# Substitutions in a minibinder against a Ppx/GppA phosphatase domain

The target is a Ppx/GppA phosphatase N-terminal domain-containing protein from Bacillota.

Target sequence: MKNETFRGKSAVIDVGSNSVRLMLVADGKVLYKTLDTTRLGDGIAFSPRLKEEAQERTANAIAAFKNRAEAEGAAIVYAYATAAVREAENKDEFLRLVKEKSGIDLSVLSGEEEAALGMSGALHSADGATLDVGGASTEIAVRHAGKIVYKKSVPLGVVRLKDLCGRDLRKIGGLCEREAEEFRDAKDFLRFVCGNMTAIGGTATTLGAMKADLKEYDGKKVTGTKITAVEMKIYAEKLLTLPVCEIEKFPCMPKKRADVIGGGAAWIEALMRTLSLSEITVSDEDNLEGYAREKGLL

Starting binder: MSRAELARGLRVQRREAAFAMGEPDDDPSDDELFEELLEAYRENPDGNIAWVAKFLAEFFGIDEEEAREEVRELIRSLEAEEQ

The two are predicted to dock like this:
């Protein structure tokens, strides 16, 4: 029953806007994850079309990951794509290129499928709620009796908070309090899951790494970390009053997040207050793990 | 809408896209934003107007057709200045 006798090894490839990720799985366990930053979504600000060179390097990365997985003994390689491909006007061009270079029929997930996989990753088979704070928007979803019974997206995220409020503690607090009301209706559904909220995404995992006092990022130590509303408020005040250059020095603090993470903490804290949550759990598990579970690999 | 308001919306659209890509925040001038918009328009006029307008409609809380017209007017104005 040791991992030394791998049978039924499988791979899952996630094709995102920034990176292609590979996850190798055997015997119900993740062996490793790796990524290639191909930037498939380069140039999407004013265009819904994938650039030819981004398509080429991404298709090459997918083929390389497939070949690597097969060389390491994977009997099957799954591959799926999310928003960057889903919303691209020229996605069929890209899908054809991936097929030509790798033989893979790339599965393009709907937004609903992607959300369900994110919940499966974070919650495994349990009922519960997820909170995903992104750059431009925030999503709350609730799963009860195996079904998503609540799902709402509000167009406020950490980048938009900075654009509207800078790092001004009072402005951020006011806006977050007002916008958190958009999620008040989630409270009725949270009762079905005893208020169990799992925060996912880079904002959550960065705060989780801070709570766990990690010197080096380790998603296994981040997953399951709990942050109380009191702690989140403390984090928000600290991260909005320290100079950004000091925040950049924190272990496990991505450079791109240092100037927005304080707003993220304040936003999560406001949501916790509005929804009467005394704590949240952080998970580093996402749609990769969810996809693997749906395929019976985990 | 004024040029300044449109530039603010375009700047936010660009920043949010860059954040999704893991890129550092930058701070282009209004002229740089408008040049980028013109380049995108010329590559795919109807498609890229619709894409930009969809964002601006959500951001400003206006109708998508209204946003499309604002973007078209801006583009006509910018092209007139280039001659």
């Amino acid at each position: 029953m040791k991992n030394e006798t791998f049978r039924g090894k499988s791979a899952v490839i996630d094709v995102g806007s920034n990176s292609v990720r590979l996850m190798l799985v055997a015997d119900g366990k993740v062996l490793y994850k790796t990524l290639d930053t191909t930037r498939l979504g380069d140039g999407i600000a004013f265009s819904p079309r994938l650039k030819e060179e981004a398509q080429e390097r991404t298709a090459n990365a997918i083929a390389a990951f497939k070949n690597r997985a097969e060389a390491e003994g994977a009997a099957i390689v799954y591959a799926y794509a999310t928003a960057a491909v889903r919303e691209a006007e020229n996605k069929d061009e890209f899908l054809r290129l991936v097929k030509e270079k790798s033989g893979i029929d790339l599965s393009v997930l709907s937004g609903e499928e992607e959300a369900a996989l994110g919940m499966s990753g974070a919650l495994h088979s349990a009922d519960g709620a997820t909170l995903d704070v992104g750059g431009a928007s925030t999503e709350i979803a609730v799963r009860h009796a195996g079904k998503i019974v609540y799902k709402k997206s509000v167009p406020l995220g950490v980048v938009r908070l900075k654009d509207l409020c800078g790092r001004d503690l009072r402005k951020i607090g006011g806006l977050c309090e007002r916008e958190a009301e958009e999620f008040r209706d989630a409270k009725d559904f949270l009762r079905f899951v005893c208020g169990n909220m799992t925060a996912i995404g880079g904002t959550a995992t960065t705060l989780g790494a801070m709570k766990a006092d990690l010197k080096e990022y380790d998603g296994k130590k981040v997953t399951g970390t709990k942050i109380t509303a009191v702690e989140m408020k403390i984090y928000a005040e600290k991260l909005l009053t320290l100079p950004v250059c000091e925040i950049e020095k924190f272990p496990c603090m991505p450079k791109k997040r240092a100037d927005v993470i304080g707003g993220g903490a304040a936003w999560i804290e406001a949501l916790m207050r509005t929804l009467s949550l005394s704590e949240i759990t952080v998970s580093d598990e996402d749609n990769l793990e969810g996809y693997a579970r749906e395929k019976g690999l985990l | 809408m004024s040029r300044a308001e449109l530039a603010r919306g375009l700047r936010v659209q660009r920043r949010e896209a860059a954040f999704a890509m893991g890129e550092p925040d930058d701070d282009p001038s209004d002229d740089e934003l408008f040049e980028e918009l013109l380049e995108a328009y010329r590559e795919n006029p109807d498609g890229n107007i619709a894409w930009v307008a969809k964002f601006l409609a959500e951001f400003f809380g206006i109708d998508e057709e209204e946003a499309r017209e604002e973007v078209r007017e801006l583009i006509r104005s910018l092209e007139a200045e280039e001659q």

All structures and binding changes here are computed predictions, not measurements.

## Candidate 1: F19Y, L37Y

Problem: What is the expected binding outcome of F19Y with L37Y?

Solution: Probably improved binding, and both carry forward. In helix 1, Y19 keeps a ring against the target's G135, V158 and V159 and adds a hydrogen bond to R257. In helix 2, Y37 rests against target F46, which leucine only grazes. Either substitution could supply the gain.

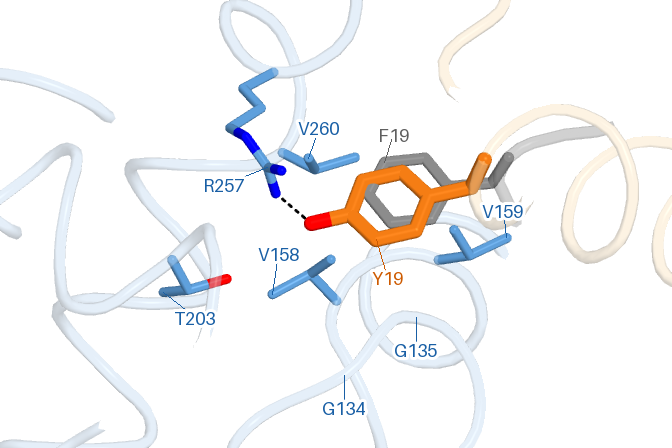
F19Y is shown near target G135, V158, V159 and R257, with the old side chain gray, the new orange and target residues blue. Only one of the repeated predictions is pictured each time, with dashes for its possible hydrogen bonds; the text counts only contacts that most of the models share.

## Candidate 2: E16H, N44D, N48H

Problem: Compared with the best design so far, does the E16H, N44D, N48H version bind better?

Solution: No, predicted binding declines sharply. H16 trades a salt bridge to target R160 for a hydrogen bond to D163. Loop residue D44 replaces a hydrogen bond to target E89 with likely charge repulsion, and H48 loses target S47.

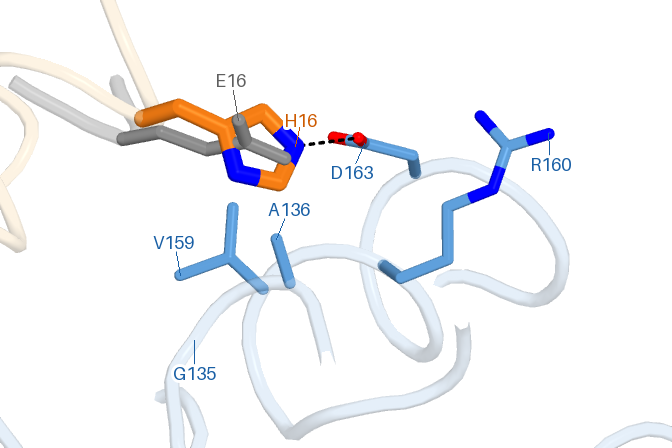
E16H is shown with target V159, R160 and D163.

## Candidate 3: N48F, F59M

Problem: Would N48F with F59M be considered affinity-maturing?

Solution: No, the pair greatly erodes predicted affinity. In helix 3, phenylalanine cannot reproduce asparagine's hydrogen bonds to target S47 and the F46 backbone, a plausible cause. Position 59 only brushes target D163 with either side chain.

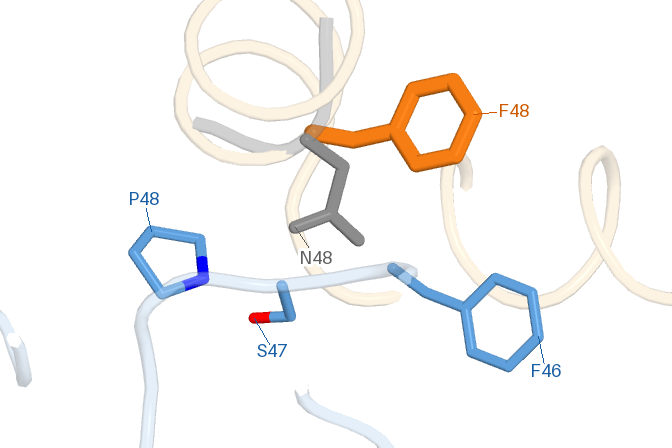
N48F is shown with target F46, S47 and P48.

## Candidate 4: R15N, D25S, N48S

Problem: What is the expected outcome of R15N, D25S and N48S?

Solution: Probably improved binding, and all three are kept. N15 hydrogen-bonds to target D163, which arginine hardly contacts in the preceding best design. S25 gives up a marginal contact with target K162. S48 loses target S47 but keeps the F46 backbone bond, suggesting that a small polar residue suffices.

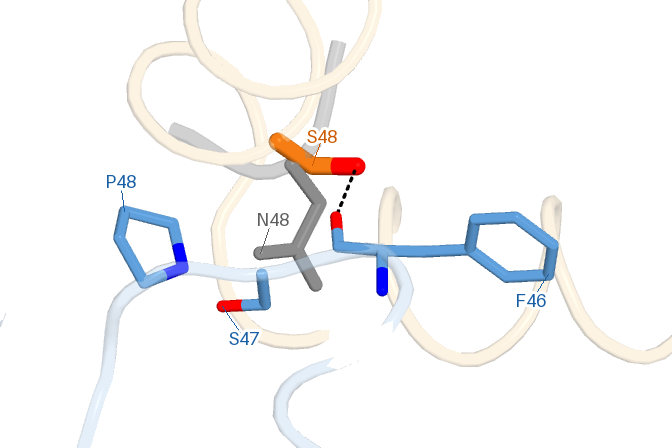
N48S is shown with target F46, S47 and P48.

## Candidate 5: M21L, W51N, E58W

Problem: Does the M21L, W51N, E58W version improve on the best design so far?

Solution: No, predicted binding falls steeply. Branched L21 loses methionine's contacts with target S17, N18 and R39. In helix 3, N51 covers less than tryptophan, losing target I44, S47 and E87. W58 touches target R160 but forfeits the salt bridge.

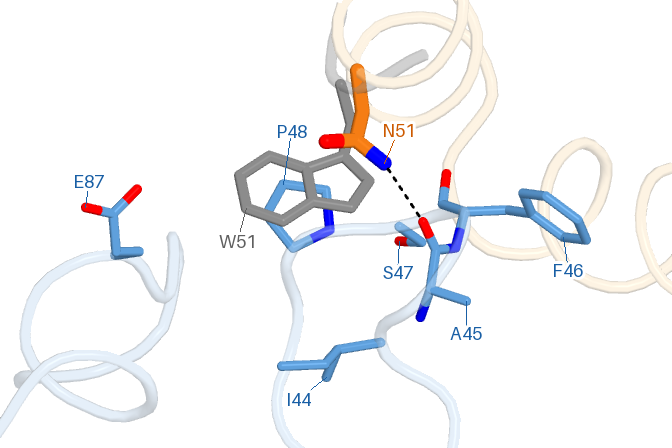
W51N is shown with target I44 through P48 and E87.

## Candidate 6: L10I, N44V

Problem: Would L10I with N44V mature affinity?

Solution: No, predicted affinity erodes. I10 still contacts target F46. V44 leans on target R49, but its nonpolar side chain cannot keep the hydrogen bonds to S47 and E89, which may explain the decline.

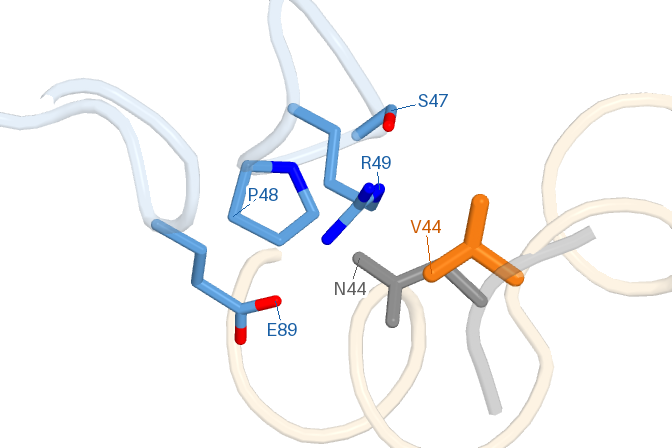
N44V is shown with target S47, R49 and E89.

## Candidate 7: R8L, E16M

Problem: What outcome is expected from R8L with E16M?

Solution: Probably diminished binding. Position 8 stays peripheral. M16 preserves packing against target A136 and V159 but loses the R160 salt bridge. As with E16H, this suggests that the negative charge matters.

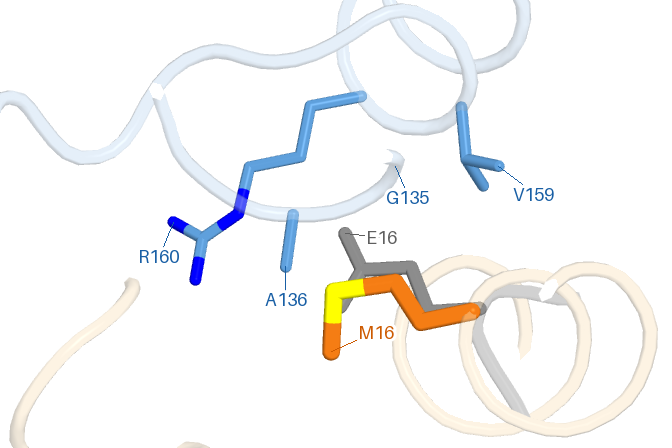
E16M is shown with target A136, V159 and R160.

## Candidate 8: Q13L, N15R, Y37L

Problem: Does the Q13L, N15R, Y37L version bind better than the best design so far?

Solution: No, predicted binding is on a par, and none is kept. L13 loses a hydrogen bond to the target's A45 backbone, R15 replaces a hydrogen bond to target D163 with a salt bridge, and L37 still contacts target F46. The effects may be small or may cancel.

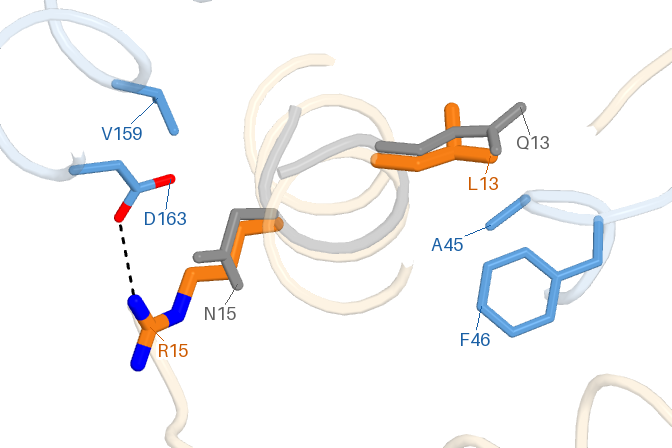
Q13L and N15R are shown with target A45, F46 and D163.

## Candidate 9: P24S, F55L

Problem: Would P24S with F55L count as affinity-maturing?

Solution: No, modelled affinity drops. Their own contacts do not explain why: position 24 still meets target K256, and 55 still skims target R160. Losing proline's rigidity or phenylalanine's bulk might shift the binder, whose S48 loses its bond to target F46.

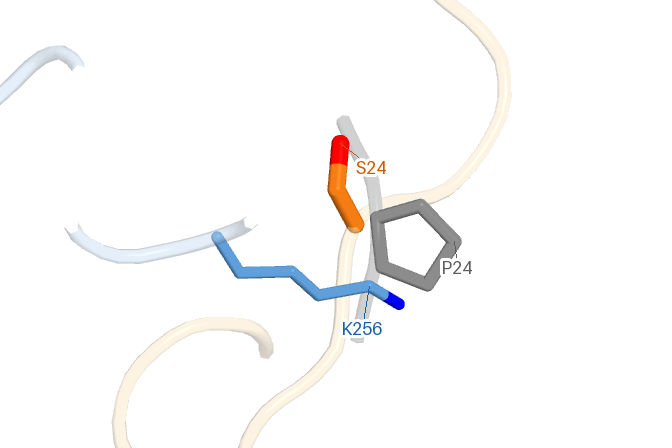
P24S is shown with target K256.

## Candidate 10: L10W, E23I, E58R

Problem: What is the expected outcome of L10W, E23I and E58R?

Solution: Probably diminished binding. W10 stays on target F46, but I23 loses the salt bridge to target R39, and R58 loses the one to target R160. These arginines appear to prefer acidic partners.

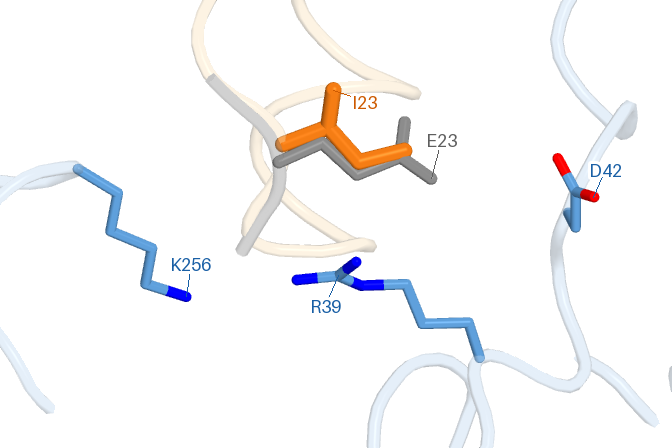
E23I is shown with target R39, D42 and K256.

## Candidate 11: E23R, W51E

Problem: Compared with the best design so far, does E23R with W51E improve binding?

Solution: No, computed binding is far weaker. R23 gains a salt bridge to target D42 but faces R39's like charge. E51 loses tryptophan's hydrogen bonds to the target backbone at I44 and A45, along with packing against S47 and E87.

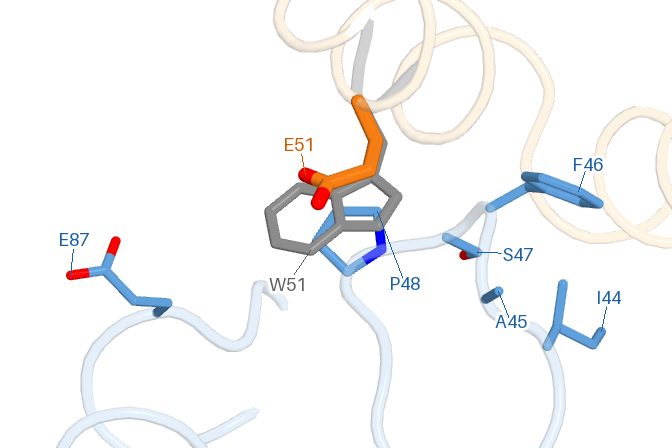
W51E is shown with target I44 through P48 and E87.

## Candidate 12: L10I, E36V

Problem: Would L10I with E36V mature affinity?

Solution: No, predicted affinity declines. Both positions still touch target F46, so the contacts offer no explanation. Isoleucine and valine branch next to the backbone, which may suit these helical sites poorly.

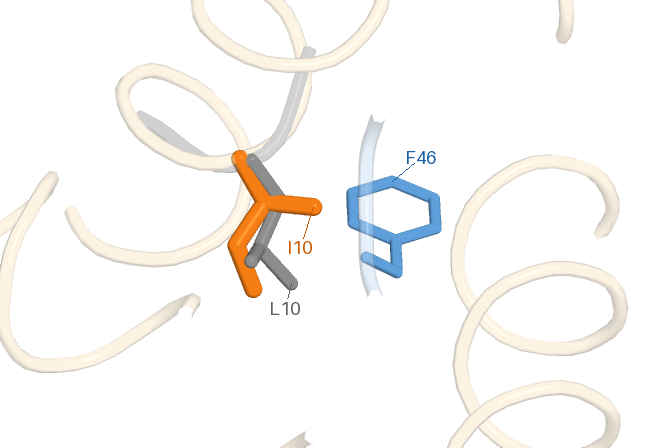
L10I is shown with target F46.

## Candidate 13: Q13L, Y19E

Problem: What outcome is expected from Q13L with Y19E?

Solution: Probably diminished binding. L13 again loses its bond to target A45. E19 keeps only target V159, giving up G135, V158 and the R257 hydrogen bond. Since Q13L also appears in the neutral candidate 8, the missing ring is the likelier cause.

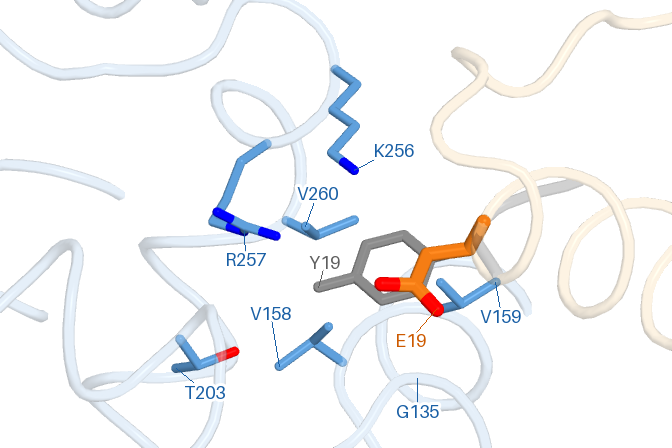
Y19E is shown with target G135, V158, V159 and R257.

## Candidate 14: R8K, A20E

Problem: Does the R8K, A20E version bind better than the best design so far?

Solution: Yes, predicted binding improves, and both carry forward. The contacts leave this unexplained. K8 has no stable target partner where arginine grazes target L164, and E20, like alanine, only brushes target S17 and N18.

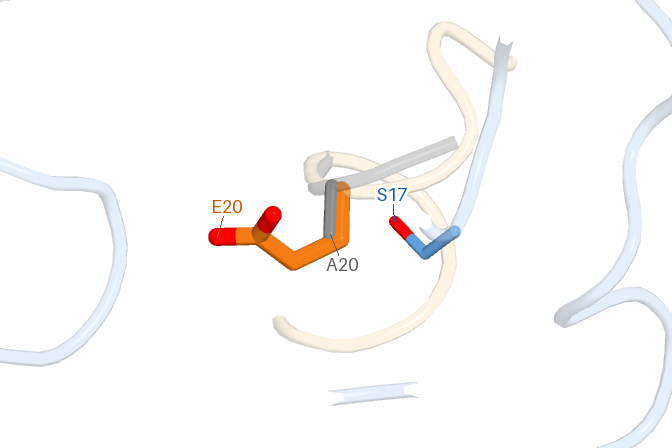
A20E is shown with target S17.

## Candidate 15: A40L, W51I

Problem: Would A40L with W51I be considered affinity-maturing?

Solution: No, predicted affinity erodes severely. L40 adds contact with target S47, but I51 loses target E87 and the backbone bonds to I44 and A45. It retains packing on target F46, S47 and P48, suggesting that hydrophobic contact alone cannot replace tryptophan.

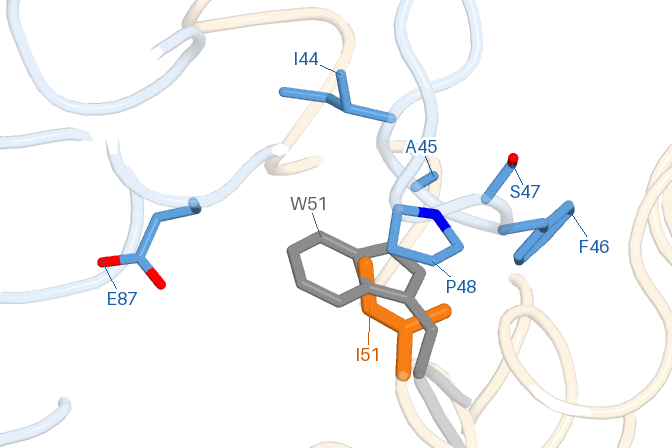
W51I is shown with target I44 through P48 and E87.

## Candidate 16: L10K, A17I, M21K

Problem: What is the expected outcome of L10K, A17I and M21K?

Solution: Probably greatly diminished binding. The binder cannot be placed reliably, so its new contacts are unknown. Lysines may be costly where L10 meets target F46 and M21 lies beside positively charged target R39, while I17 may crowd target A45.

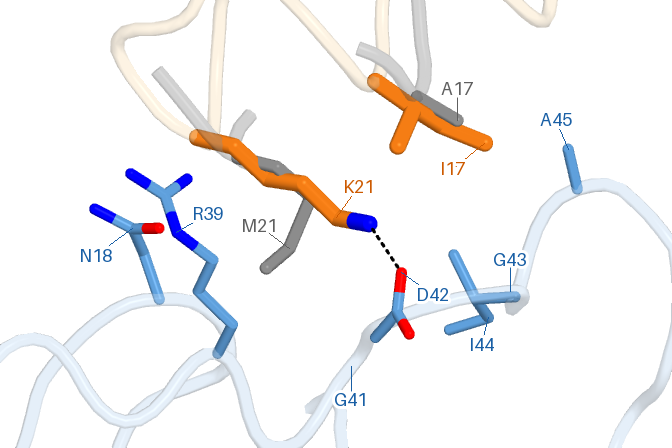
M21K and A17I are shown with target N18, R39, G41 and A45.

## The final design

Candidate 14 is the best overall and is predicted to bind far better than the start. It carries R8K, R15N, F19Y, A20E, D25S, L37Y and N48S.

Final binder: MSRAELAKGLRVQRNEAAYEMGEPSDDPSDDELFEEYLEAYRENPDGSIAWVAKFLAEFFGIDEEEAREEVRELIRSLEAEEQ

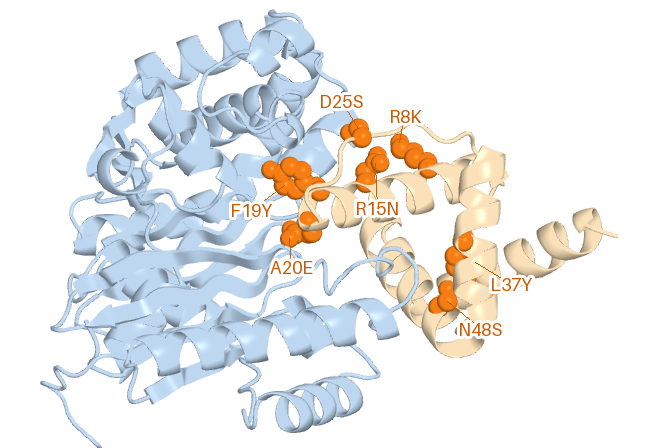
The final complex shows the target in pale blue, the binder in pale orange and side chains that differ from the start as orange spheres.

## What this target wants

Because the substitutions come in groups, preferences at single positions are inferences. The predictions favor surrounding target F46 with mostly nonpolar binder residues: L10, L33, Y37, A40, W51 and V52. They also favor hydrogen bonds to that target loop from the binder's N44, small polar S48 and W51, whose broad ring packs as well.

Elsewhere, they favor tyrosine at binder position 19, between target V158, V159 and R257, and flexible methionine at 21, against target S17, N18 and R39. Glutamates suit positions 16 and 58, facing target R160, and position 23, facing target R39.

The predictions argue against removing those acids, placing rings at binder position 48, or making position 44 acidic or nonpolar. Above all, they favor keeping the binder's M21 and W51, since every candidate replacing either fares far worse.